# Designing a minibinder for EngB, step by step

Our target is the bacterial probable GTP-binding protein EngB.

Target sequence: MMPAIFVKSVVRLSEMPQSNKAHVAMVGRSNVGKSSLINNLTNQKNLARVSSDPGRTQTINFYEMDKRFFLVDLPGYGYAKASKEKRADFVDMICDYLKETPKLAVALVIIDARIPLSPLDQEMLDWLQVSEIPFVIILNKTDKAKKTELKKAHEVLDRMYPGVRQIEHSMHSGKNRNEILGVISKAISEA

Starting binder: MTEEERRRAELRRLMKRIVRLLSSDDDEIDEEEFKEIEEMAREFLKQGSLFLLRLYRKLMRKFR

Backbone model:
Amino acid sequence: MMPAIFVKSVVRLSEMPQSNKAHVAMVGRSNVGKSSLINNLTNQKNLARVSSDPGRTQTINFYEMDKRFFLVDLPGYGYAKASKEKRADFVDMICDYLKETPKLAVALVIIDARIPLSPLDQEMLDWLQVSEIPFVIILNKTDKAKKTELKKAHEVLDRMYPGVRQIEHSMHSGKNRNEILGVISKAISEA
Amino acid sequence: MTEEERRRAELRRLMKRIVRLLSSDDDEIDEEEFKEIEEMAREFLKQGSLFLLRLYRKLMRKFR
């Protein structure tokens, strides 16, 4: 089990922690379950806030993992009730962070297994590829997907993004947590 | 290839072209190339492509 502590929330990239530690970033559409995934990965019930308050100021949240690396919780993209300008601002923050962070080991792109190729998820994945940012796909909410939906999600993502690692996640299974942590550990050692 | 897949491929190529320009050390862009990018981007931006909008804004900031 990796010890984890909350370090800092920032609203500007200039406020990021001053450190040479590697970063592992988490990105996904709003309400995809990113905060619950953080709590599951760390086995800490309330480390990351799970909020139903999507209109508040979006922050980048830094968690120090095992005194080795930052797990970085980026704002969700594509909240439908936000203005077009505000949604663009969130995308700017996410993309600027991912391009400018010098020790980004890997991005974890969290996608709802029931909706594997939403337009914004496709744009995020395409942008990551053209920008040559390393990433893996976390198919979340697999406990809520039918077996046929899950199989189709894997097939569609394999066709559209050949060679990109996909990992299933469910709040009910500890097995996939260790697989995700293993991918993280490998990415950090290679960064 | 479906029409939707073709349009996605076009968007991806446009994004890649802009990313390359943003990553270069050049201070200037060929005027014809910039006009091509503006024309290609127009339809996708009408459709609400947020990631292309970001890239386009950065391109404008760098070269205009």
């Amino acid at each position: 089990m990796m010890p984890a502590i909350f370090v800092k929330s920032v609203v500007r990239l200039s406020e990021m922690p001053q450190s040479n530690k590697a970063h592992v970033a988490m990105v996904g559409r709003s309400n995809v379950g990113k905060s619950s995934l953080i709590n599951n990965l760390t086995n800490q019930k309330n480390l990351a806030r799970v909020s139903s308050d999507p209109g508040r100021t979006q922050t980048i949240n830094f968690y120090e993992m095992d005194k080795r690396f930052f797990l970085v919780d980026l704002p969700g993209y594509g909240y439908a009730k936000a203005s077009k300008e505000k949604r663009a601002d969130f995308v700017d923050m996410i993309c600027d962070y991912l391009k400018e962070t010098p020790k980004l080991a890997v991005a974890l792109v969290i996608i709802d297994a029931r909706i594997p190729l939403s337009p914004l998820d496709q744009e995020m994945l395409d942008w990551l590829q053209v920008s040559e940012i390393p990433f893996v796909i976390i198919l979340n909410k697999t406990d809520k997907a039918k077996k046929t939906e899950l199989k189709k999600a894997h097939e569609v993502l394999d066709r559209m993004y050949p060679g990109v690692r996909q990992i299933e996640h469910s709040m009910h299974s500890g097995k996939n947590r260790n697989e995700i942590l293993g991918v993280i550990s490998k990415a950090i050692s290679e960064a | 290839m479906t029409e939707e897949e073709r349009r996605r491929a076009e968007l991806r190529r446009l994004m890649k072209r802009i990313v390359r320009l943003l990553s270069s050390d050049d201070d200037e862009i060929d005027e014809e190339e910039f006009k091509e990018i503006e024309e290609m981007a127009r339809e996708f931006l009408k459709q609400g492509s947020l990631f292309l909008l970001r890239l386009y804004r950065k391109l404008m900031r760098k070269f205009r």

Every structure and binding effect we discuss comes from computation, and none has been measured.

## 1. L50P and R54I

We begin on the binder's third helix with L50P and R54I. Leu50 touches the target's Arg87, Ala88, Val91 and Leu120, and its backbone hydrogen-bonds to Glu123. Arg54 lies against target Val91 and Cys95 and forms salt bridges with Asp92 and Asp96.

Swap these in and we get a stronger predicted binder, our new running best. Pro50 keeps only Val91 and Leu120, Ile54 covers Ala88, Val91, Asp92 and Cys95, and binder Lys58 picks up Asp92. Proline may steady the start of the helix, or isoleucine may suit this largely nonpolar patch.

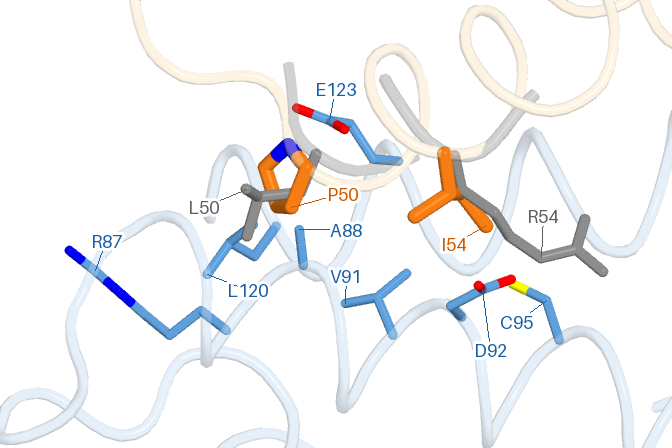
R54I and L50P near target Val91, Asp92 and Leu120, with old side chains gray, new ones orange and target residues blue. The close-ups each come from a single predicted structure, whose polar contacts are dashed; the description keeps to bonds found in a majority of the models.

## 2. R8I, L11Q and R12T

On the first helix we try R8I, L11Q and R12T. Arg8 hydrogen-bonds to target Gln122, Leu11 rests on Glu123, and Arg12 pairs with Asp126 and hydrogen-bonds to Gln129.

Following these replacements, the binder is predicted to bind far less tightly. It cannot be placed reliably, so we can only suspect that removing both arginines leaves this acidic surface without a partner.

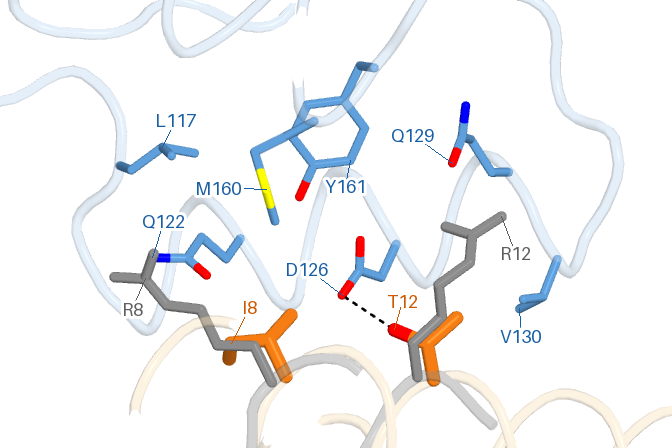
R12T and R8I near target Gln122, Asp126 and Gln129.

## 3. M15Q, S49A and R57E

Now consider M15Q, S49A and R57E. Met15, on the first helix, contacts target Asp126 and Trp127. Loop residue Ser49 hydrogen-bonds to Glu123, and Arg57, on the third helix, grazes Glu85, Ala88 and Asp89.

As for this trio, predicted binding is far looser, with no dependable arrangement of the complex. Glutamine may be too polar beside Trp127, alanine cannot make serine's hydrogen bond, and glutamate could repel the nearby acids.

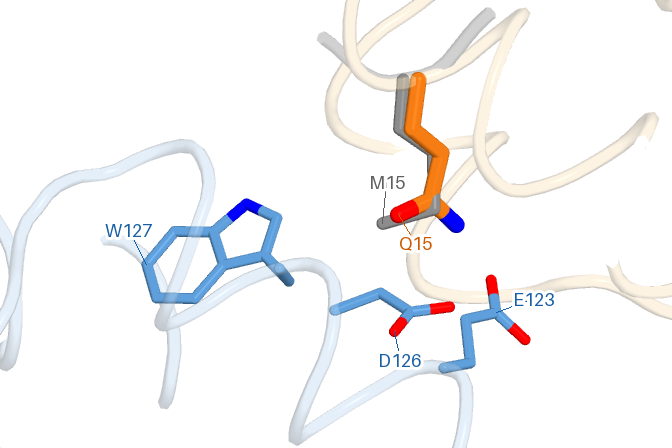
M15Q beside target Glu123, Asp126 and Trp127.

## 4. R12G, M15F and R57M

Here we make R12G, M15F and R57M. Recall that Arg12 holds target Asp126 and Gln129, Met15 meets Asp126 and Trp127, and Arg57 is peripheral.

Swap these in and we expect a much weaker binder. Phe15 adds target Glu123, but Gly12 hardly reaches Asp126 and Met57 finds no lasting partner. Glycine is a plausible culprit, since it removes a salt bridge and tends to loosen helices.

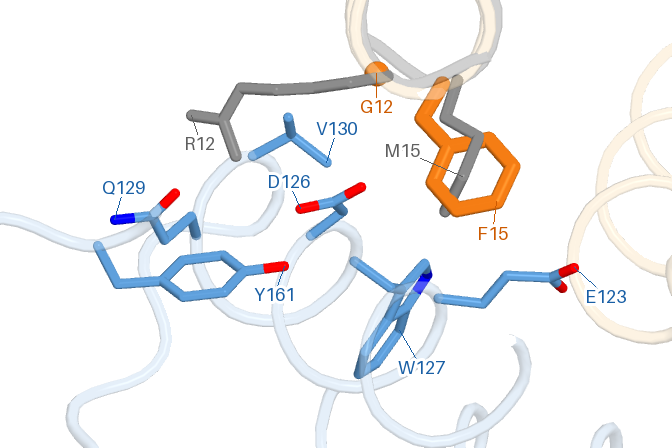
M15F and R12G facing target Glu123, Asp126 and Trp127.

## 5. E5N, S23A and F51Y

Next come E5N, S23A and F51Y. On the first helix, Glu5 and Ser23 only brush target Arg159 and Lys99, respectively. Phe51, on the third, nestles among Val91, Cys95, Glu123, Met124 and Trp127.

Following these replacements, computed binding is far less tight. Asn5 and Ala23 sit clear of the target. Tyr51 keeps the same neighbours, but binder Leu11 and Ser49 let go of Glu123. Perhaps a hydroxyl fits poorly in this mostly greasy pocket.

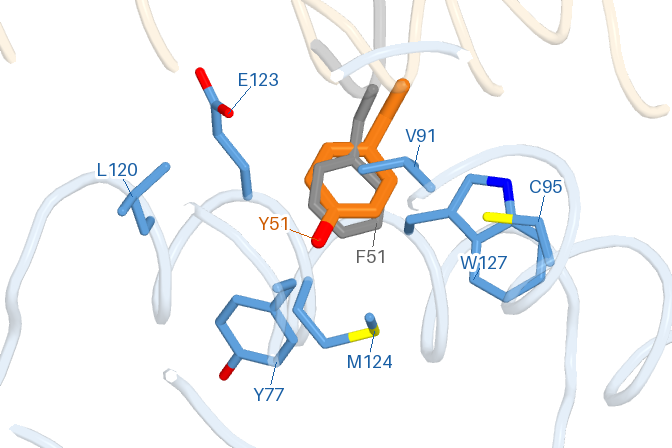
F51Y among target Val91, Cys95, Met124 and Trp127.

## 6. V19W, S49Y and L53F

Take V19W, S49Y and L53F. Val19, on the first helix, touches target Val130, Ser49 bonds to Glu123, and Leu53, on the third helix, touches Ala88.

For these aromatics, the prediction is looser binding. Trp19 reaches target Leu98, Lys99, Trp127 and Ser131, but Tyr49 meets Glu123 without the hydrogen bond, and Phe53 loses contact. The added surface apparently fails to repay those losses.

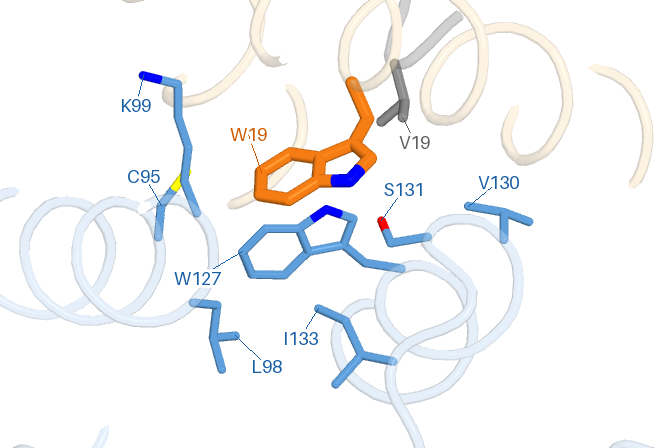
V19W near target Leu98, Lys99, Trp127 and Val130.

## 7. V19Y, F51N and L55T

What about V19Y, F51N and L55T? Val19 meets target Val130, Phe51 fills the pocket beside Trp127, and Leu55, a turn further along, leans on that same tryptophan.

Swap these in and the binder ends up far weaker in the prediction, with no trustworthy placement. Small polar residues at 51 and 55 probably leave the target's hydrophobic patch poorly covered.

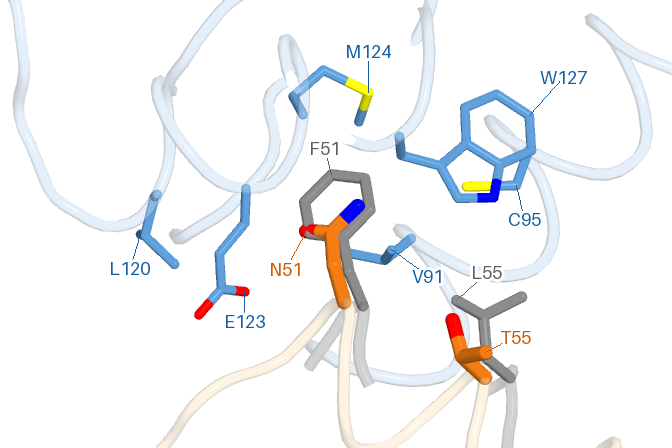
F51N and L55T opposite target Cys95, Met124 and Trp127.

## 8. L11K, R12V and V19M

We return to the first helix for L11K, R12V and V19M. Leu11 contacts target Glu123, Arg12 holds Asp126 and Gln129, and Val19 touches Val130.

Following these replacements, the design is expected to bind about as tightly as the running best, which we keep. Lys11 forms a salt bridge with Glu123, and Met19 adds Trp127. Val12 merely touches Asp126, but binder Arg8 takes over that salt bridge, so gains and losses may cancel.

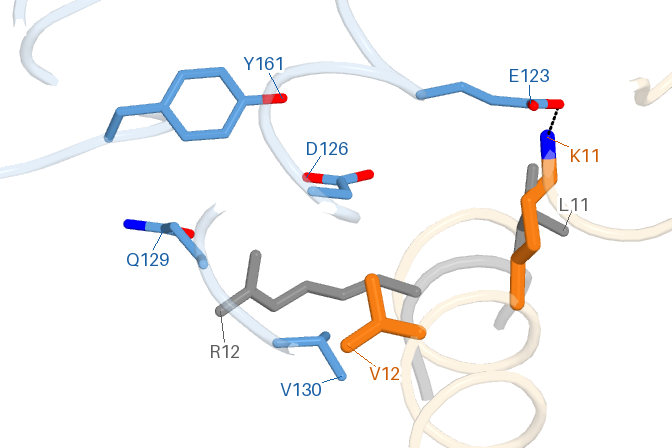
R12V and L11K beside target Glu123, Asp126 and Gln129.

## 9. F51L and L55F

With F51L and L55F, we exchange two side chains. Phe51 occupies the target pocket that includes Cys95 and Met124, while Leu55 touches Trp127.

As for this exchange, modelled binding is far looser. Phe55 reaches Cys95 and Trp127, but Leu51 loses Cys95 and Met124. A shorter, branched residue may not reach deeply enough into the pocket.

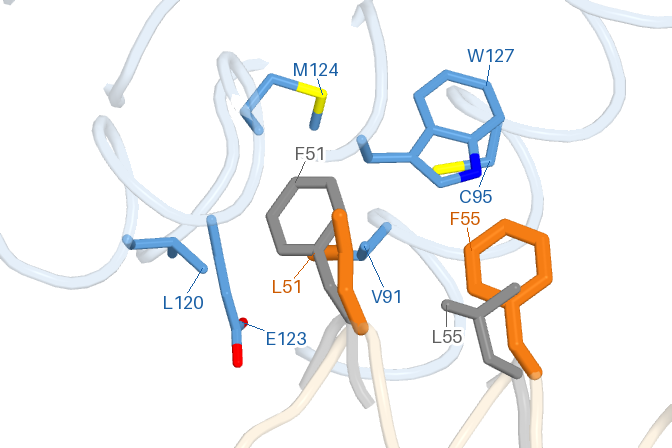
F51L and L55F against target Cys95, Met124 and Trp127.

## 10. R8T and R12Y

Now we try R8T and R12Y. Arg8 hydrogen-bonds to target Gln122, and Arg12 engages Asp126 and Gln129.

Swap in this pair and we have a much weaker predicted binder. Thr8 keeps the Gln122 bond and touches Met160, while Tyr12 lies across Asp126, Gln129 and Val130. Unlike in step 8, neither position offers Asp126 a positive charge, which may be the difference.

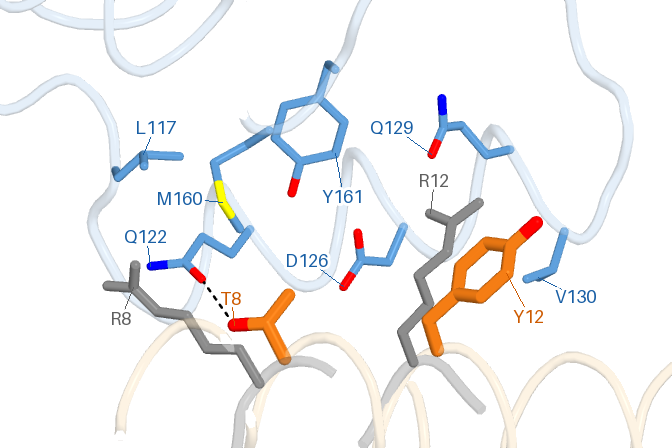
R12Y and R8T near target Gln122, Asp126 and Met160.

## 11. F51M, I54Y and R57K

On the third helix we make F51M, I54Y and R57K. Phe51 sits in its pocket, Ile54 covers target Ala88, Val91, Asp92 and Cys95, and Arg57 skims the surface near Asp89.

Following these replacements, the binder is predicted to bind more tightly, and it becomes the running best. Met51 retains Val91, Glu123, Met124 and Trp127. Tyr54 reaches Trp127 and hydrogen-bonds to Asp96, while Lys57 takes over the Asp92 salt bridge from binder Lys58. Flexible methionine plausibly keeps the pocket filled while its neighbours engage the acidic rim, though we cannot credit any one alone.

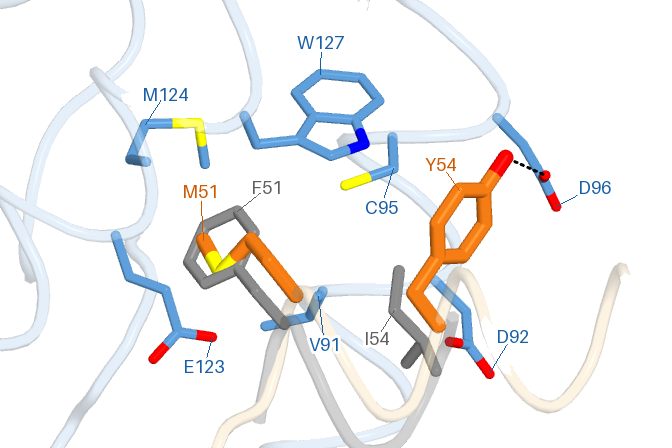
F51M and I54Y among target Asp92, Asp96, Met124 and Trp127.

## 12. L11K, L55M and K57R

From there we try L11K, L55M and K57R. Leu11 touches target Glu123, Leu55 touches Trp127, and Lys57 pairs with Asp92.

For this set, computed binding is about the same as for the running best, which stays. Lys11 forms a salt bridge with Glu123, Met55 keeps Trp127, and Arg57 keeps Asp92. Each position retains its partner, which may be why little changes.

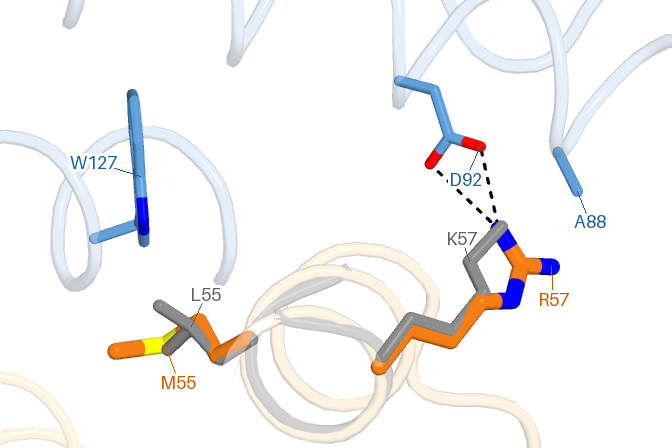
K57R and L55M near target Ala88, Asp92 and Trp127.

## 13. Y54F, L55F and K57R

Consider Y54F, L55F and K57R. Tyr54 hydrogen-bonds to target Asp96, Leu55 rests against Trp127, and Lys57 holds Asp92.

Swap these in and we expect a weaker binder. Phe54 adds target Lys99, Phe55 adds Val130, and Arg57 bridges both Asp89 and Asp92, yet the hydrogen bond to Asp96 is gone. Since K57R seemed tolerated in step 12, suspicion falls on the missing hydroxyl or the bulk at 55.

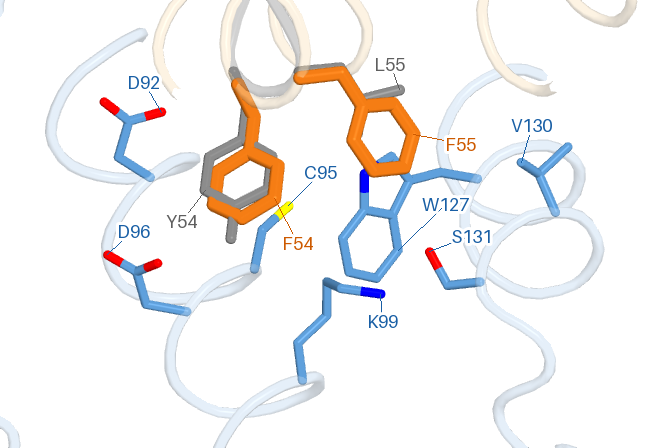
Y54F and L55F beside target Asp96, Lys99 and Trp127.

## 14. Y54D, L55F and K57L

At the same positions we make Y54D, L55F and K57L. Together, the old residues contact target Asp92, Cys95, Asp96 and Trp127.

Following these replacements, predicted binding is far less tight, and no convincing complex emerges. We have put a negative charge near two aspartates and removed a positive one, so repulsion is a reasonable guess.

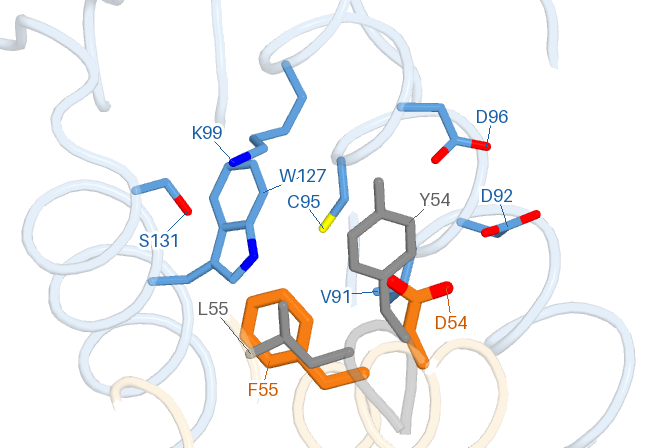
Y54D and L55F opposite target Asp92, Asp96 and Trp127.

## 15. R12Y, M15L and M51R

Next are R12Y, M15L and M51R. Arg12 pairs with target Asp126, Met15 contacts Asp126 and Trp127, and Met51 reaches in toward Met124.

As for this combination, we expect far looser binding, and the binder's position is uncertain. Burying arginine in a hydrophobic pocket is probably costly, and tyrosine cannot replace the salt bridge at 12.

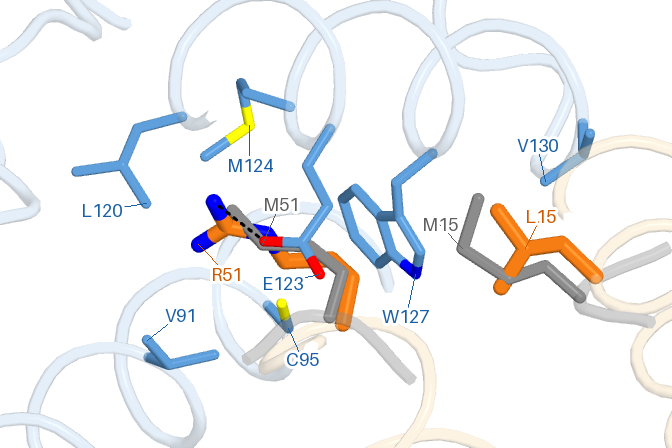
M51R and M15L near target Val91, Met124 and Trp127.

## 16. M15W, K46Y and P50Y

Now take M15W, K46Y and P50Y. Met15 meets target Asp126 and Trp127, Lys46 on the second helix grazes Lys84, and Pro50 touches Val91 and Leu120.

Swap these in and the modelled binder ends up much weaker. Tyr46 has no stable contact, but Trp15 adds target Glu123 and Val130, and Tyr50 adds Ala88 and hydrogen bonds to Arg87 and, through its backbone, Glu123. Binder Leu11 does lose Glu123, but the contacts do not explain so large a drop.

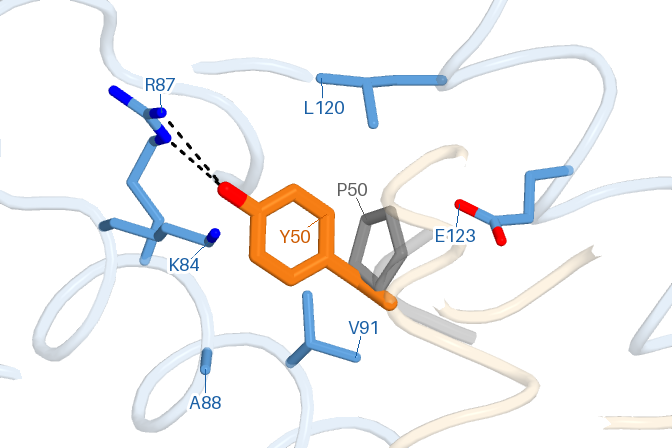
P50Y beside target Arg87, Ala88, Val91 and Leu120.

## 17. R12K, S23R and L52A

Here we make R12K, S23R and L52A. Arg12 engages target Asp126, Gln129 and Val130, Ser23 now has no regular partner, and Leu52, on the third helix, just brushes Glu123.

Following these replacements, the binder is predicted to bind more tightly, giving us a new running best. Lys12 preserves the salt bridge and hydrogen bond, and Ala52 stays marginal. Arg23 pairs with target Glu132 and hydrogen-bonds to the backbone of Ser131, despite the like charge of Lys99 nearby. Extending the interface is a likely reason, although S23R is never tried alone.

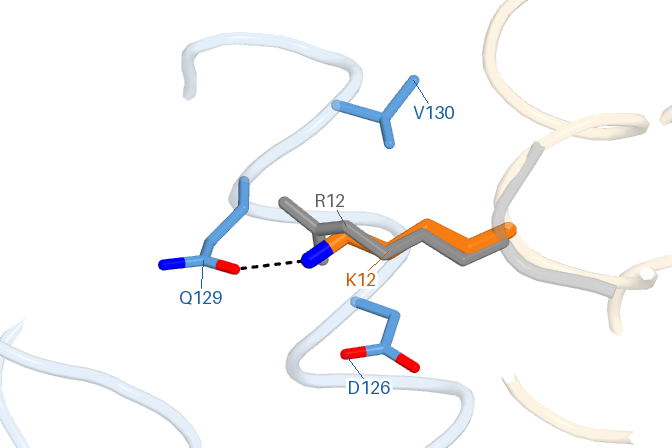
R12K facing target Asp126, Gln129 and Val130.

## 18. R8K, P50Y and L55W

We turn to R8K, P50Y and L55W. Arg8 pairs with target Asp126 and touches Met160, Pro50 meets Val91 and Leu120, and Leu55 rests on Trp127.

For these replacements, computed binding is far looser, so we leave them behind. Lys8 gives up its partners for Gln122. Tyr50 gains Arg87 and Ala88 but loses Leu120. Trp55 spreads to Lys99 and Ser131, while binder Arg23 loses its Ser131 bond. The lost salt bridge and crowding by large rings could both contribute.

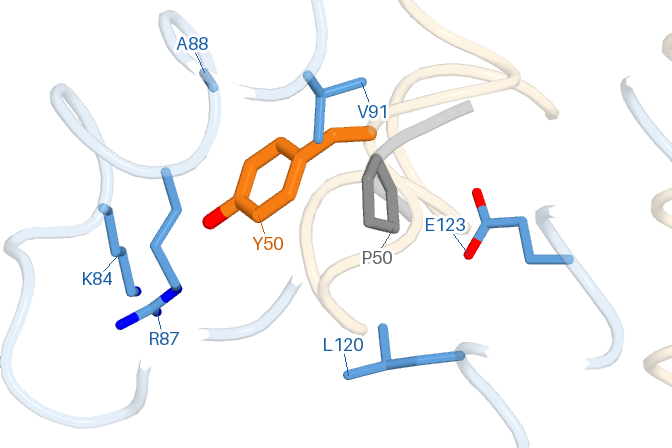
P50Y near target Arg87, Ala88, Val91 and Glu123.

## What EngB wants from a binder

Our overall best comes from step 17 and is predicted to bind far better than the start. It carries R12K, S23R, L50P, F51M, L52A, R54Y and R57K.

Final binder: MTEEERRRAELKRLMKRIVRLLRSDDDEIDEEEFKEIEEMAREFLKQGSPMALYLYKKLMRKFR

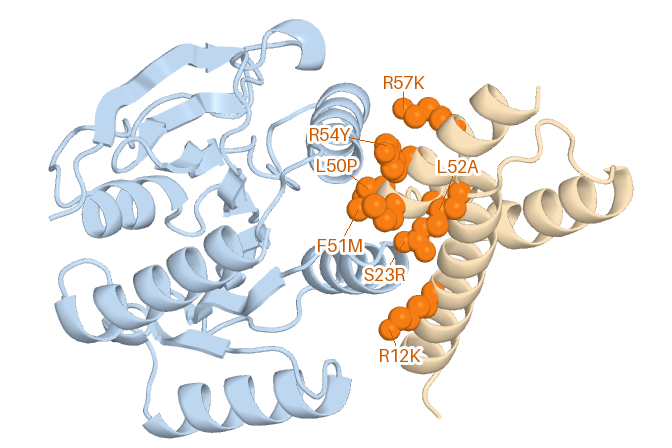
The whole final complex, with the target pale blue, the binder pale orange and side chains that differ from the start as orange spheres.

Because the replacements come in groups, our lessons about single positions are inferences. The predictions favor a hydrophobic centre of moderate bulk: methionine at binder position 51 reaching target Met124, Pro50 against Val91 and Leu120, and Met15, Val19 and Leu55 covering Trp127 and Val130.

Around that centre, they favor partners for the target's acids. Binder Arg8 and a positive residue at 12 face Asp126, Ser49 and the backbone at 51 bond to Glu123, and Arg23 reaches Glu132. On the third helix, Tyr54 and Lys58 engage Asp96, and lysine or arginine at 57 pairs with Asp92.

They disfavor polar or charged side chains at 51, acids at 54 or 57, and losing the positive charge at both 8 and 12. Designs with aromatic rings at 15, 19, 50 or 55 are also consistently predicted to bind more weakly, even when those rings touch more of the target.